Interviewer: The target is a bacterial TfoX/Sxy family protein: MPSDKSFAAYIADQASDAGVITTRSMMGEFMVYCDGVYTAIIADNRVYVKATEAGRAFIGTPVEGQPYPGAKPCFDIGTRFEDSRWFSHLIRISRQELESKPTGKSRKK

The starting nanobody, numbered sequentially along its chain, is: QVQLQESGGGLVQPGGSLRLSCAASGSISSFDFMGWYRQPPGKQREWVATIVGSGDIFYADSVKGRFAISRDNAKNTVYLQMNDLKPEDTAVYYCNALGDVRVSWGQGTQVTVSS

Designer: All structures and binding outcomes here are computational estimates, and none has been measured.

Interviewer: How does F33T+D56K+V103I compare with the starting design, our first parent?

Designer: It is predicted to underperform badly. In the parent, binder F33 rests against target A57, F58 and I93, D56 forms a salt bridge with target R85, and V103 touches target A57. The variant has no reliable pose. Lysine may repel R85, but this step cannot separate the substitutions.

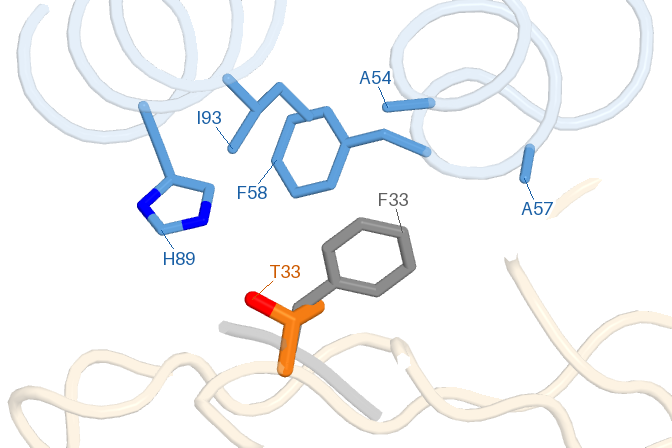
F33T is overlaid on the parent's pose near target A57, F58 and I93, with the old side chain gray, the new one orange and target residues blue. Only one of the repeated predictions is pictured each time, with dashes for its possible hydrogen bonds; the discussion ignores those that don't recur across predictions.

Interviewer: What would you expect from D32L+F58K+N96V?

Designer: Expect much weaker binding, with no dependable pose. The binder gives up the charge pairing D32 with target R92, the ring lying against target D83, R85 and W86, and the amide that hydrogen-bonds to the backbone of target A57. Any of these could matter.

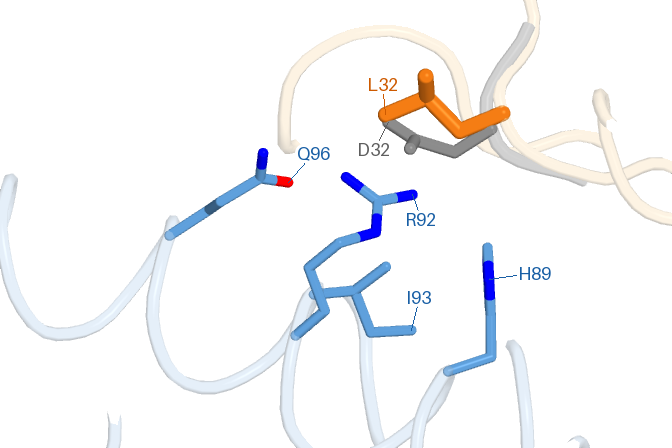
D32L is overlaid on the parent's pose near target H89, R92, I93 and Q96.

Interviewer: Is V52F+D56L going to bind worse?

Designer: Yes, far worse in the prediction, and its placement is uncertain. Leucine cannot keep the salt bridge to target R85, and a rigid phenylalanine may crowd target H89, which binder V52 touches.

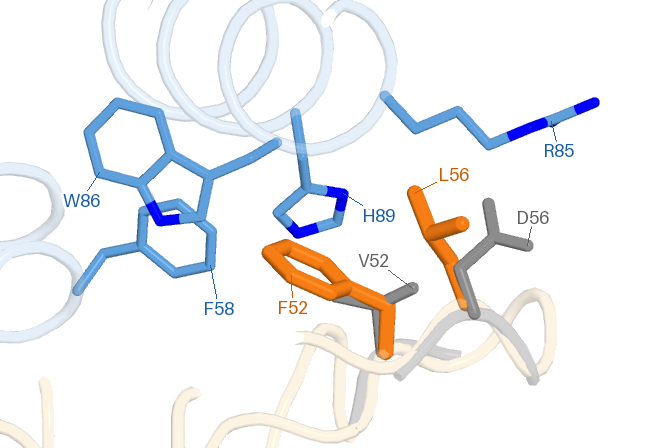
V52F+D56L is overlaid on the parent's pose near target R85 and H89.

Interviewer: Is binding preserved, improved or reduced following F33G?

Designer: Sharply reduced, by the prediction. No convincing pose emerges, but removing the ring presumably uncovers the hydrophobic patch formed by target A57, F58 and I93.

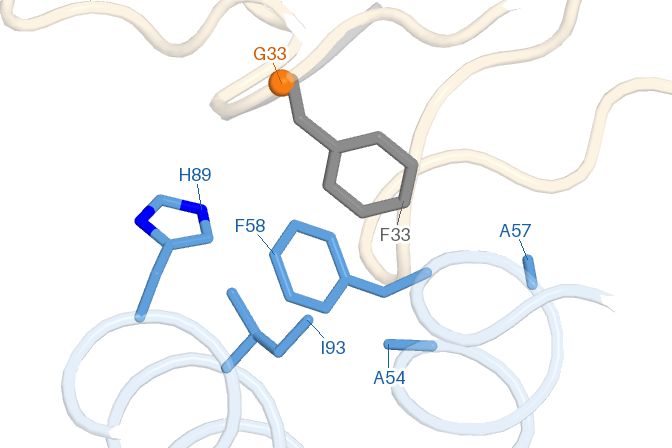
F33G is overlaid on the parent's pose near target A57, F58 and I93.

Interviewer: How does F33E fare against the parent?

Designer: It probably falls far short, again without a reliable pose. Glutamate would bring a charge to that same greasy patch, likely shedding water with little in return.

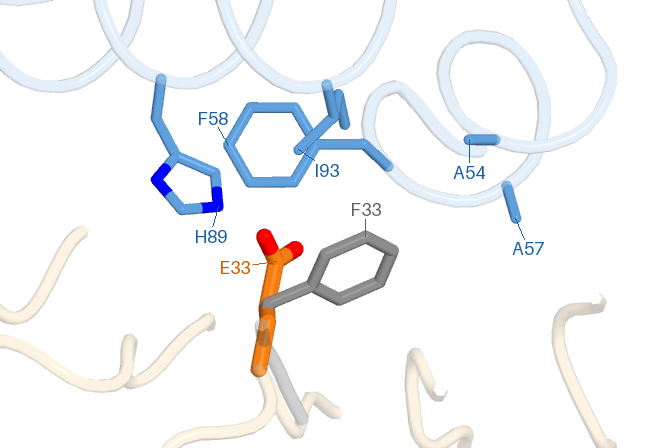
F33E appears on the parent's pose beside target A57, F58 and I93.

Interviewer: What should we expect from D56S+L98F?

Designer: Expect far weaker binding. Serine removes the charge facing target R85, while phenylalanine enlarges the side chain against target A54 and I93. With no trustworthy pose, neither can be singled out.

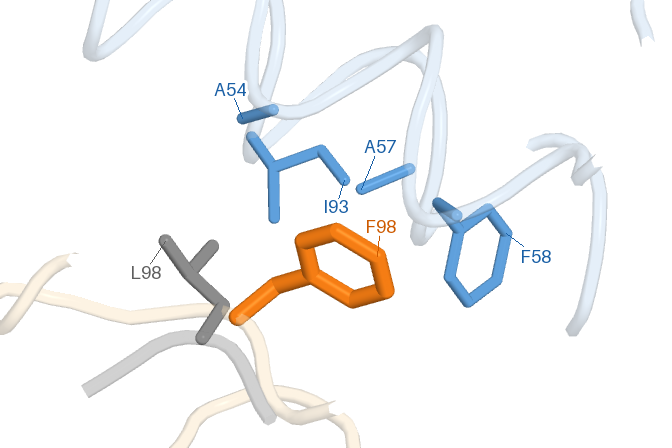
L98F appears on the parent's pose beside target A54 and I93.

Interviewer: Will T50V+D56S bind worse?

Designer: Yes, much worse, as modelled, with no settled pose. Binder T50, which lies against target F58, keeps its size but loses its hydroxyl. D56S recurs, making the lost pairing with target R85 a suspect, though it is not isolated.

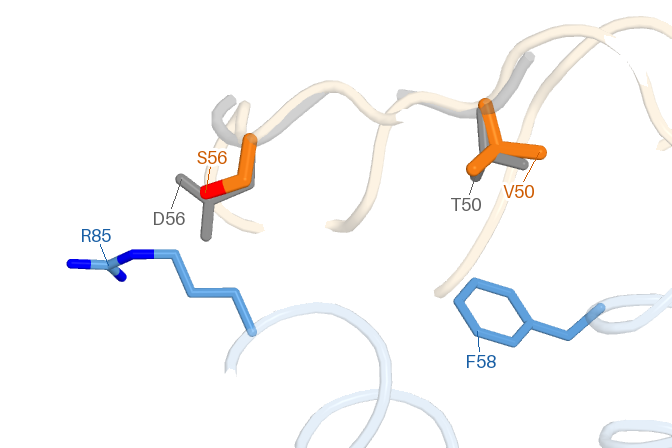
T50V+D56S appears on the parent's pose beside target F58 and R85.

Interviewer: Does D32E+V52M preserve, improve or reduce binding?

Designer: It improves predicted binding and becomes the parent. Binder E32 keeps the salt bridge to target R92, and M52 reaches target F58 as well as H89, perhaps because methionine is long and flexible. Target H89 also gains a hydrogen bond from binder D56 and contact with binder F58. The credit belongs to the pair.

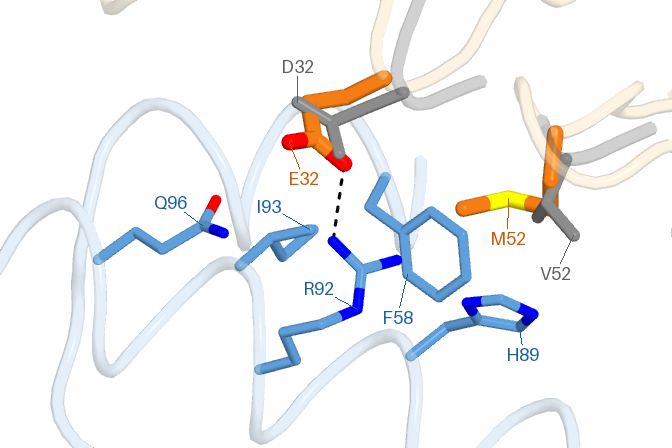
D32E+V52M is shown with target F58, H89 and R92.

Interviewer: How does F33V compare with this parent?

Designer: It is predicted to do far worse and cannot be placed reliably. Valine is hydrophobic but probably too small to span target A57, F58 and I93 as the ring does.

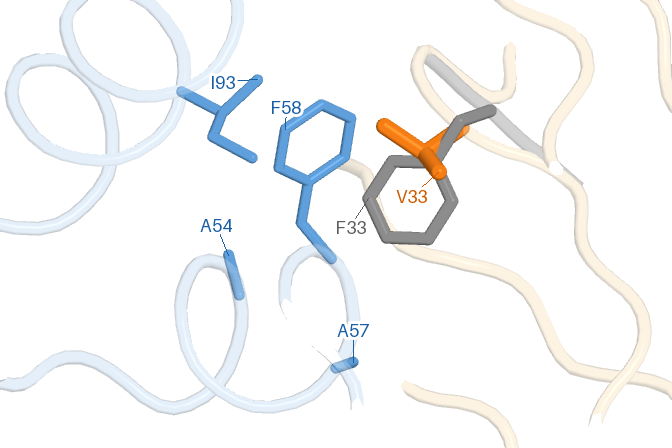
F33V is laid onto the parent's pose near target A57, F58 and I93.

Interviewer: What would you expect with F33L+M52L+S54R?

Designer: Expect a large drop in binding. This alters both F33 and M52, which share contact with target F58, and puts a bulky cation where binder S54 only grazes target H89. The new contacts are uncertain, and so is the cause.

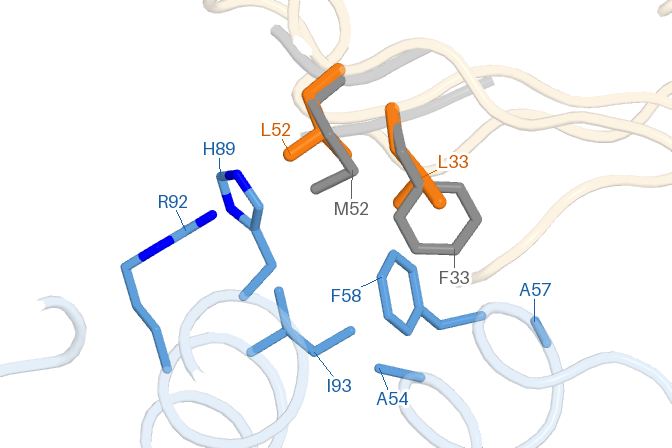
F33L+M52L is laid onto the parent's pose near target F58, H89 and I93.

Interviewer: Is T50N+F58W+L98F going to bind worse?

Designer: No, it is predicted to bind better, and all three substitutions carry forward. Binder N50 trades packing against target F58 for a hydrogen bond to its backbone. W58 still covers target R85, W86 and H89 and, with an NH in its ring, now hydrogen-bonds to target D83. F98 settles against target A54 and I93, where the parent's leucine only brushes A54. Binder E32 also gains contact with target I93 and Q96, while binder R45 loses its backbone hydrogen bond to target T61.

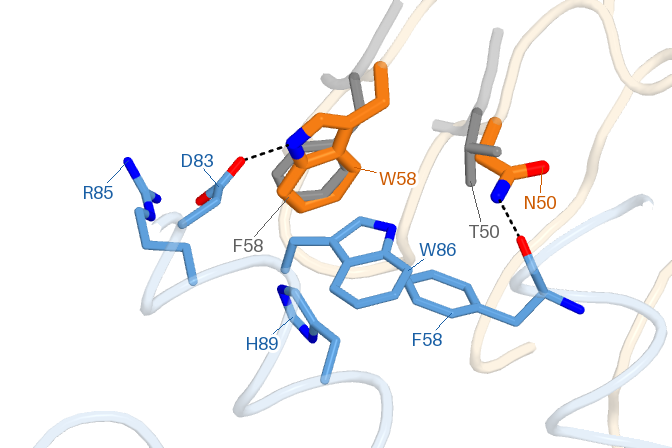
F58W+T50N is shown with target F58, D83, R85, W86 and H89.

Interviewer: Is binding preserved, improved or reduced after D56Y+N96R?

Designer: Greatly reduced in the prediction, with no credible pose. Binder D56 bridges to target R85 and hydrogen-bonds to H89, and tyrosine lacks its charge. Arginine may also be too large where binder N96 skims target A57.

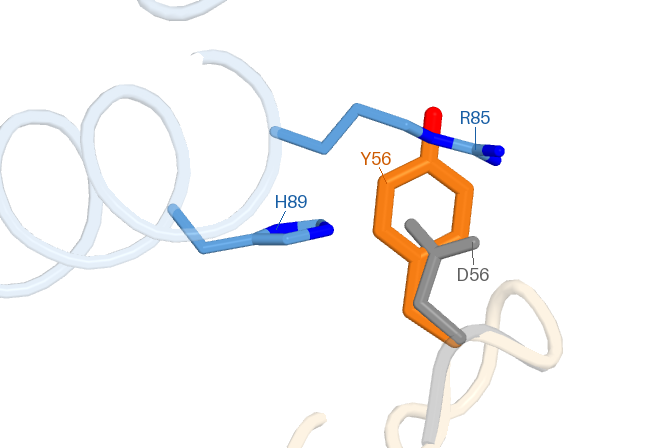
D56Y is laid onto the parent's pose near target R85 and H89.

Interviewer: How does N50T+V101G+V103G measure up?

Designer: It probably underperforms by a wide margin, and its pose is unreliable. The amide bonded to the backbone of target F58 goes, as do the valines touching target E97 and target E53, A54 and A57. The glycines might also loosen the binder's CDR3 loop.

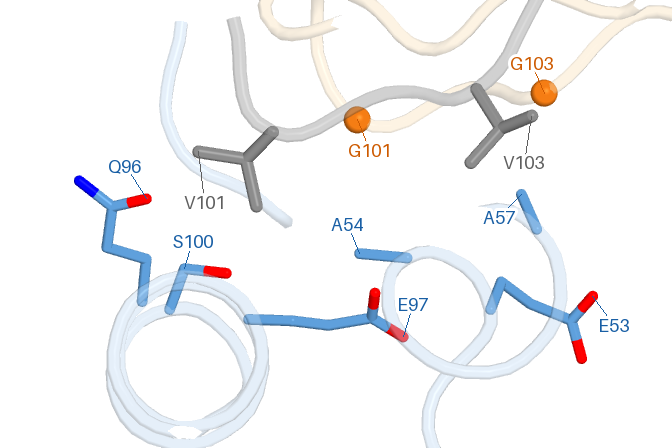
V103G+V101G is shown with target E53, A54, A57 and E97.

Interviewer: What do you expect from N96I?

Designer: Expect much stronger binding, making this the parent. Old and new side chains both make only glancing contact with target A57. Binder W58 gains contact with target F58, and V101 shifts from target E97 to S100, but that hardly explains so large a gain. Isoleucine may help the binder's own packing.

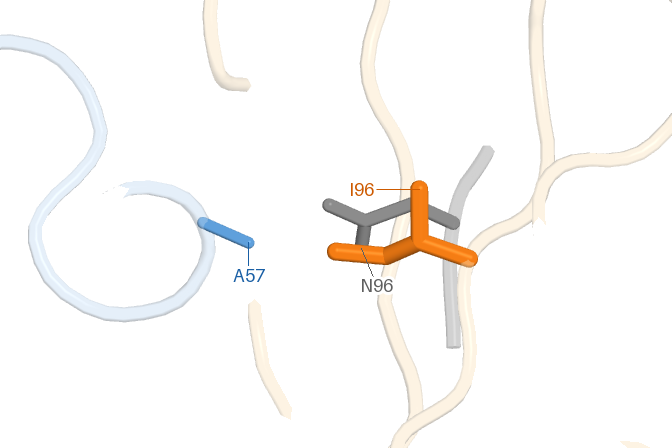
N96I is shown with target A57.

Interviewer: Will E32S bind worse?

Designer: No, about equally, as computed, so the parent keeps E32. Hydrogen bonds to target R92 and Q96 replace the salt bridge and packing there. Binder S54 gains a hydrogen bond to target H89 and F98 reaches target E97, while V101 leaves target S100. The charge at binder position 32 appears dispensable.

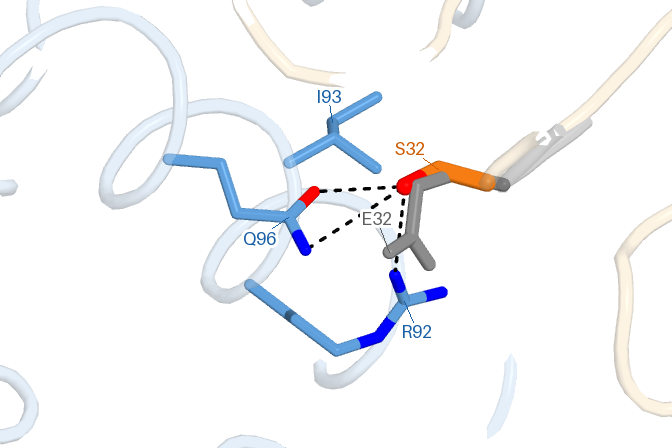
E32S is shown with target R92, I93 and Q96.

Interviewer: Does N50R preserve, improve or reduce binding?

Designer: It reduces predicted binding severely, leaving no dependable pose. Asparagine fits close to the backbone of target F58, where arginine is probably too long and its charge hard to accommodate.

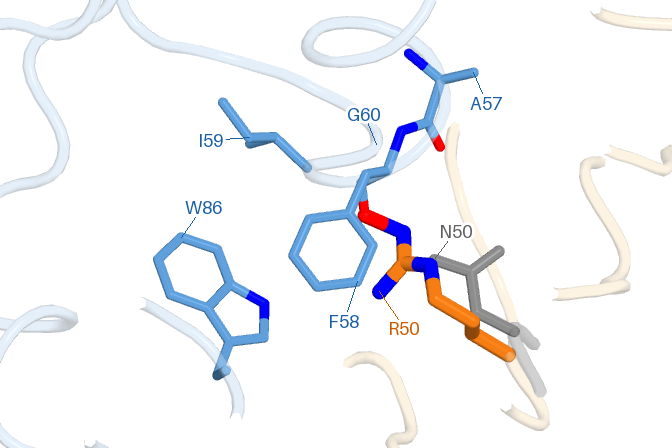
N50R is shown with target A57, F58, G60 and W86.

Interviewer: How does N50Q+V101H compare with the parent?

Designer: It probably underperforms. Binder Q50 keeps the backbone hydrogen bond and also presses against target F58, while H101 exchanges contact with target S100 for a hydrogen bond to the backbone of target Q96. Binder S54 gains a bond to target H89, but W58 loses touch with target F58. These mixed changes do not clearly explain the decline.

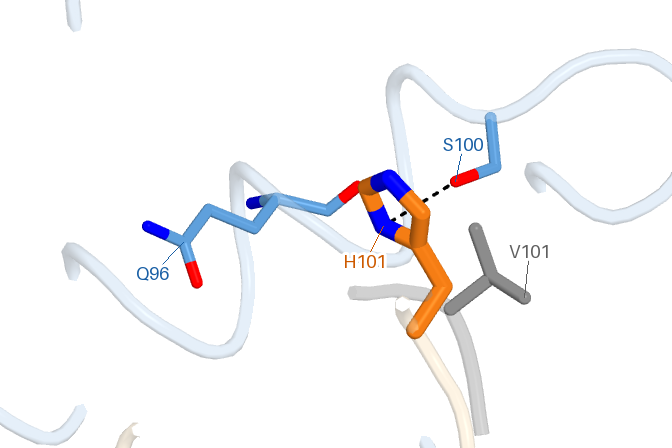
V101H is shown with target Q96 and S100.

Interviewer: What would you expect from D56Y+G99H+V103Y?

Designer: Expect far weaker binding, with no reliable placement. Tyrosine again removes the aspartate that engages target R85 and H89. Histidine adds bulk at binder G99, whose backbone hydrogen-bonds to target Q96, and Y103 may crowd target E53, A54 and A57, where valine sits. Their separate effects are unknown.

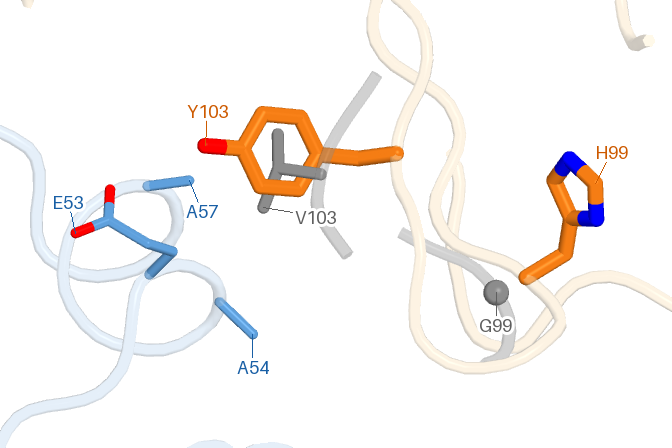
V103Y+G99H is shown with target E53, A54 and A57.

Interviewer: Is N50L going to bind worse?

Designer: Yes, much worse, as predicted. Leucine touches target F58, but its side chain cannot hydrogen-bond to the backbone. Binder Y37, W58 and V103 also lose packing against target A57, F58 and A54, respectively. Since leucine is close to asparagine in shape, polarity seems to matter here.

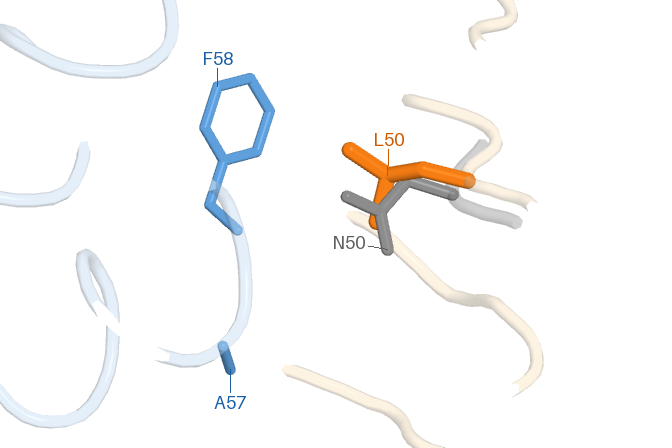
N50L is shown with target A57 and F58.

Interviewer: Which design comes out best overall?

Designer: It carries D32E+T50N+V52M+F58W+N96I+L98F and is predicted to bind far better than the start: QVQLQESGGGLVQPGGSLRLSCAASGSISSFEFMGWYRQPPGKQREWVANIMGSGDIWYADSVKGRFAISRDNAKNTVYLQMNDLKPEDTAVYYCIAFGDVRVSWGQGTQVTVSS

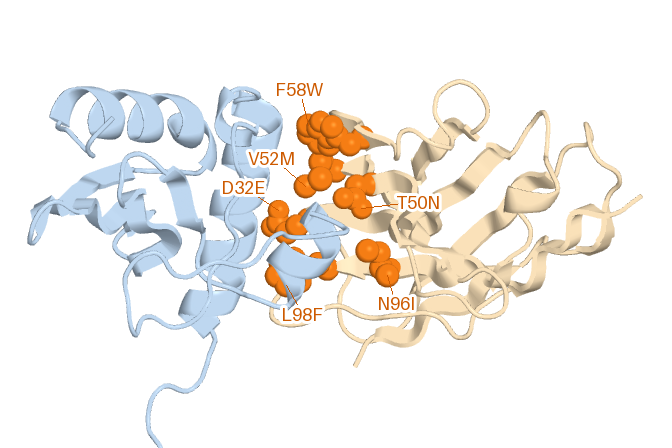
The whole final complex shows the target in pale blue and the binder in pale orange, with side chains that differ from the start as orange spheres.

Interviewer: What does this target want from a binder?

Designer: The predictions favor hydrophobic cover for target A54, A57, F58 and I93, edged with polar contacts. Binder F33 appears central, since glycine, valine and glutamate each fare badly alone. Position 50 seems to need a short amide that bonds to the backbone of target F58, rather than leucine or arginine. Isoleucine is favored at binder position 96, for reasons the contacts leave unclear. Binder M52, W58 and F98 extend the packing, and W58 adds a hydrogen bond to target D83, though each arrives with other substitutions.

They also favor keeping binder D56 opposite target R85, since every variant that replaces it does far worse, albeit always with other changes. Binder position 32 accepts either glutamate or serine as a polar partner for target R92. The changes to avoid are shrinking or charging the binder's F33, losing the compact amide of N50, and probably removing the negative charge of D56.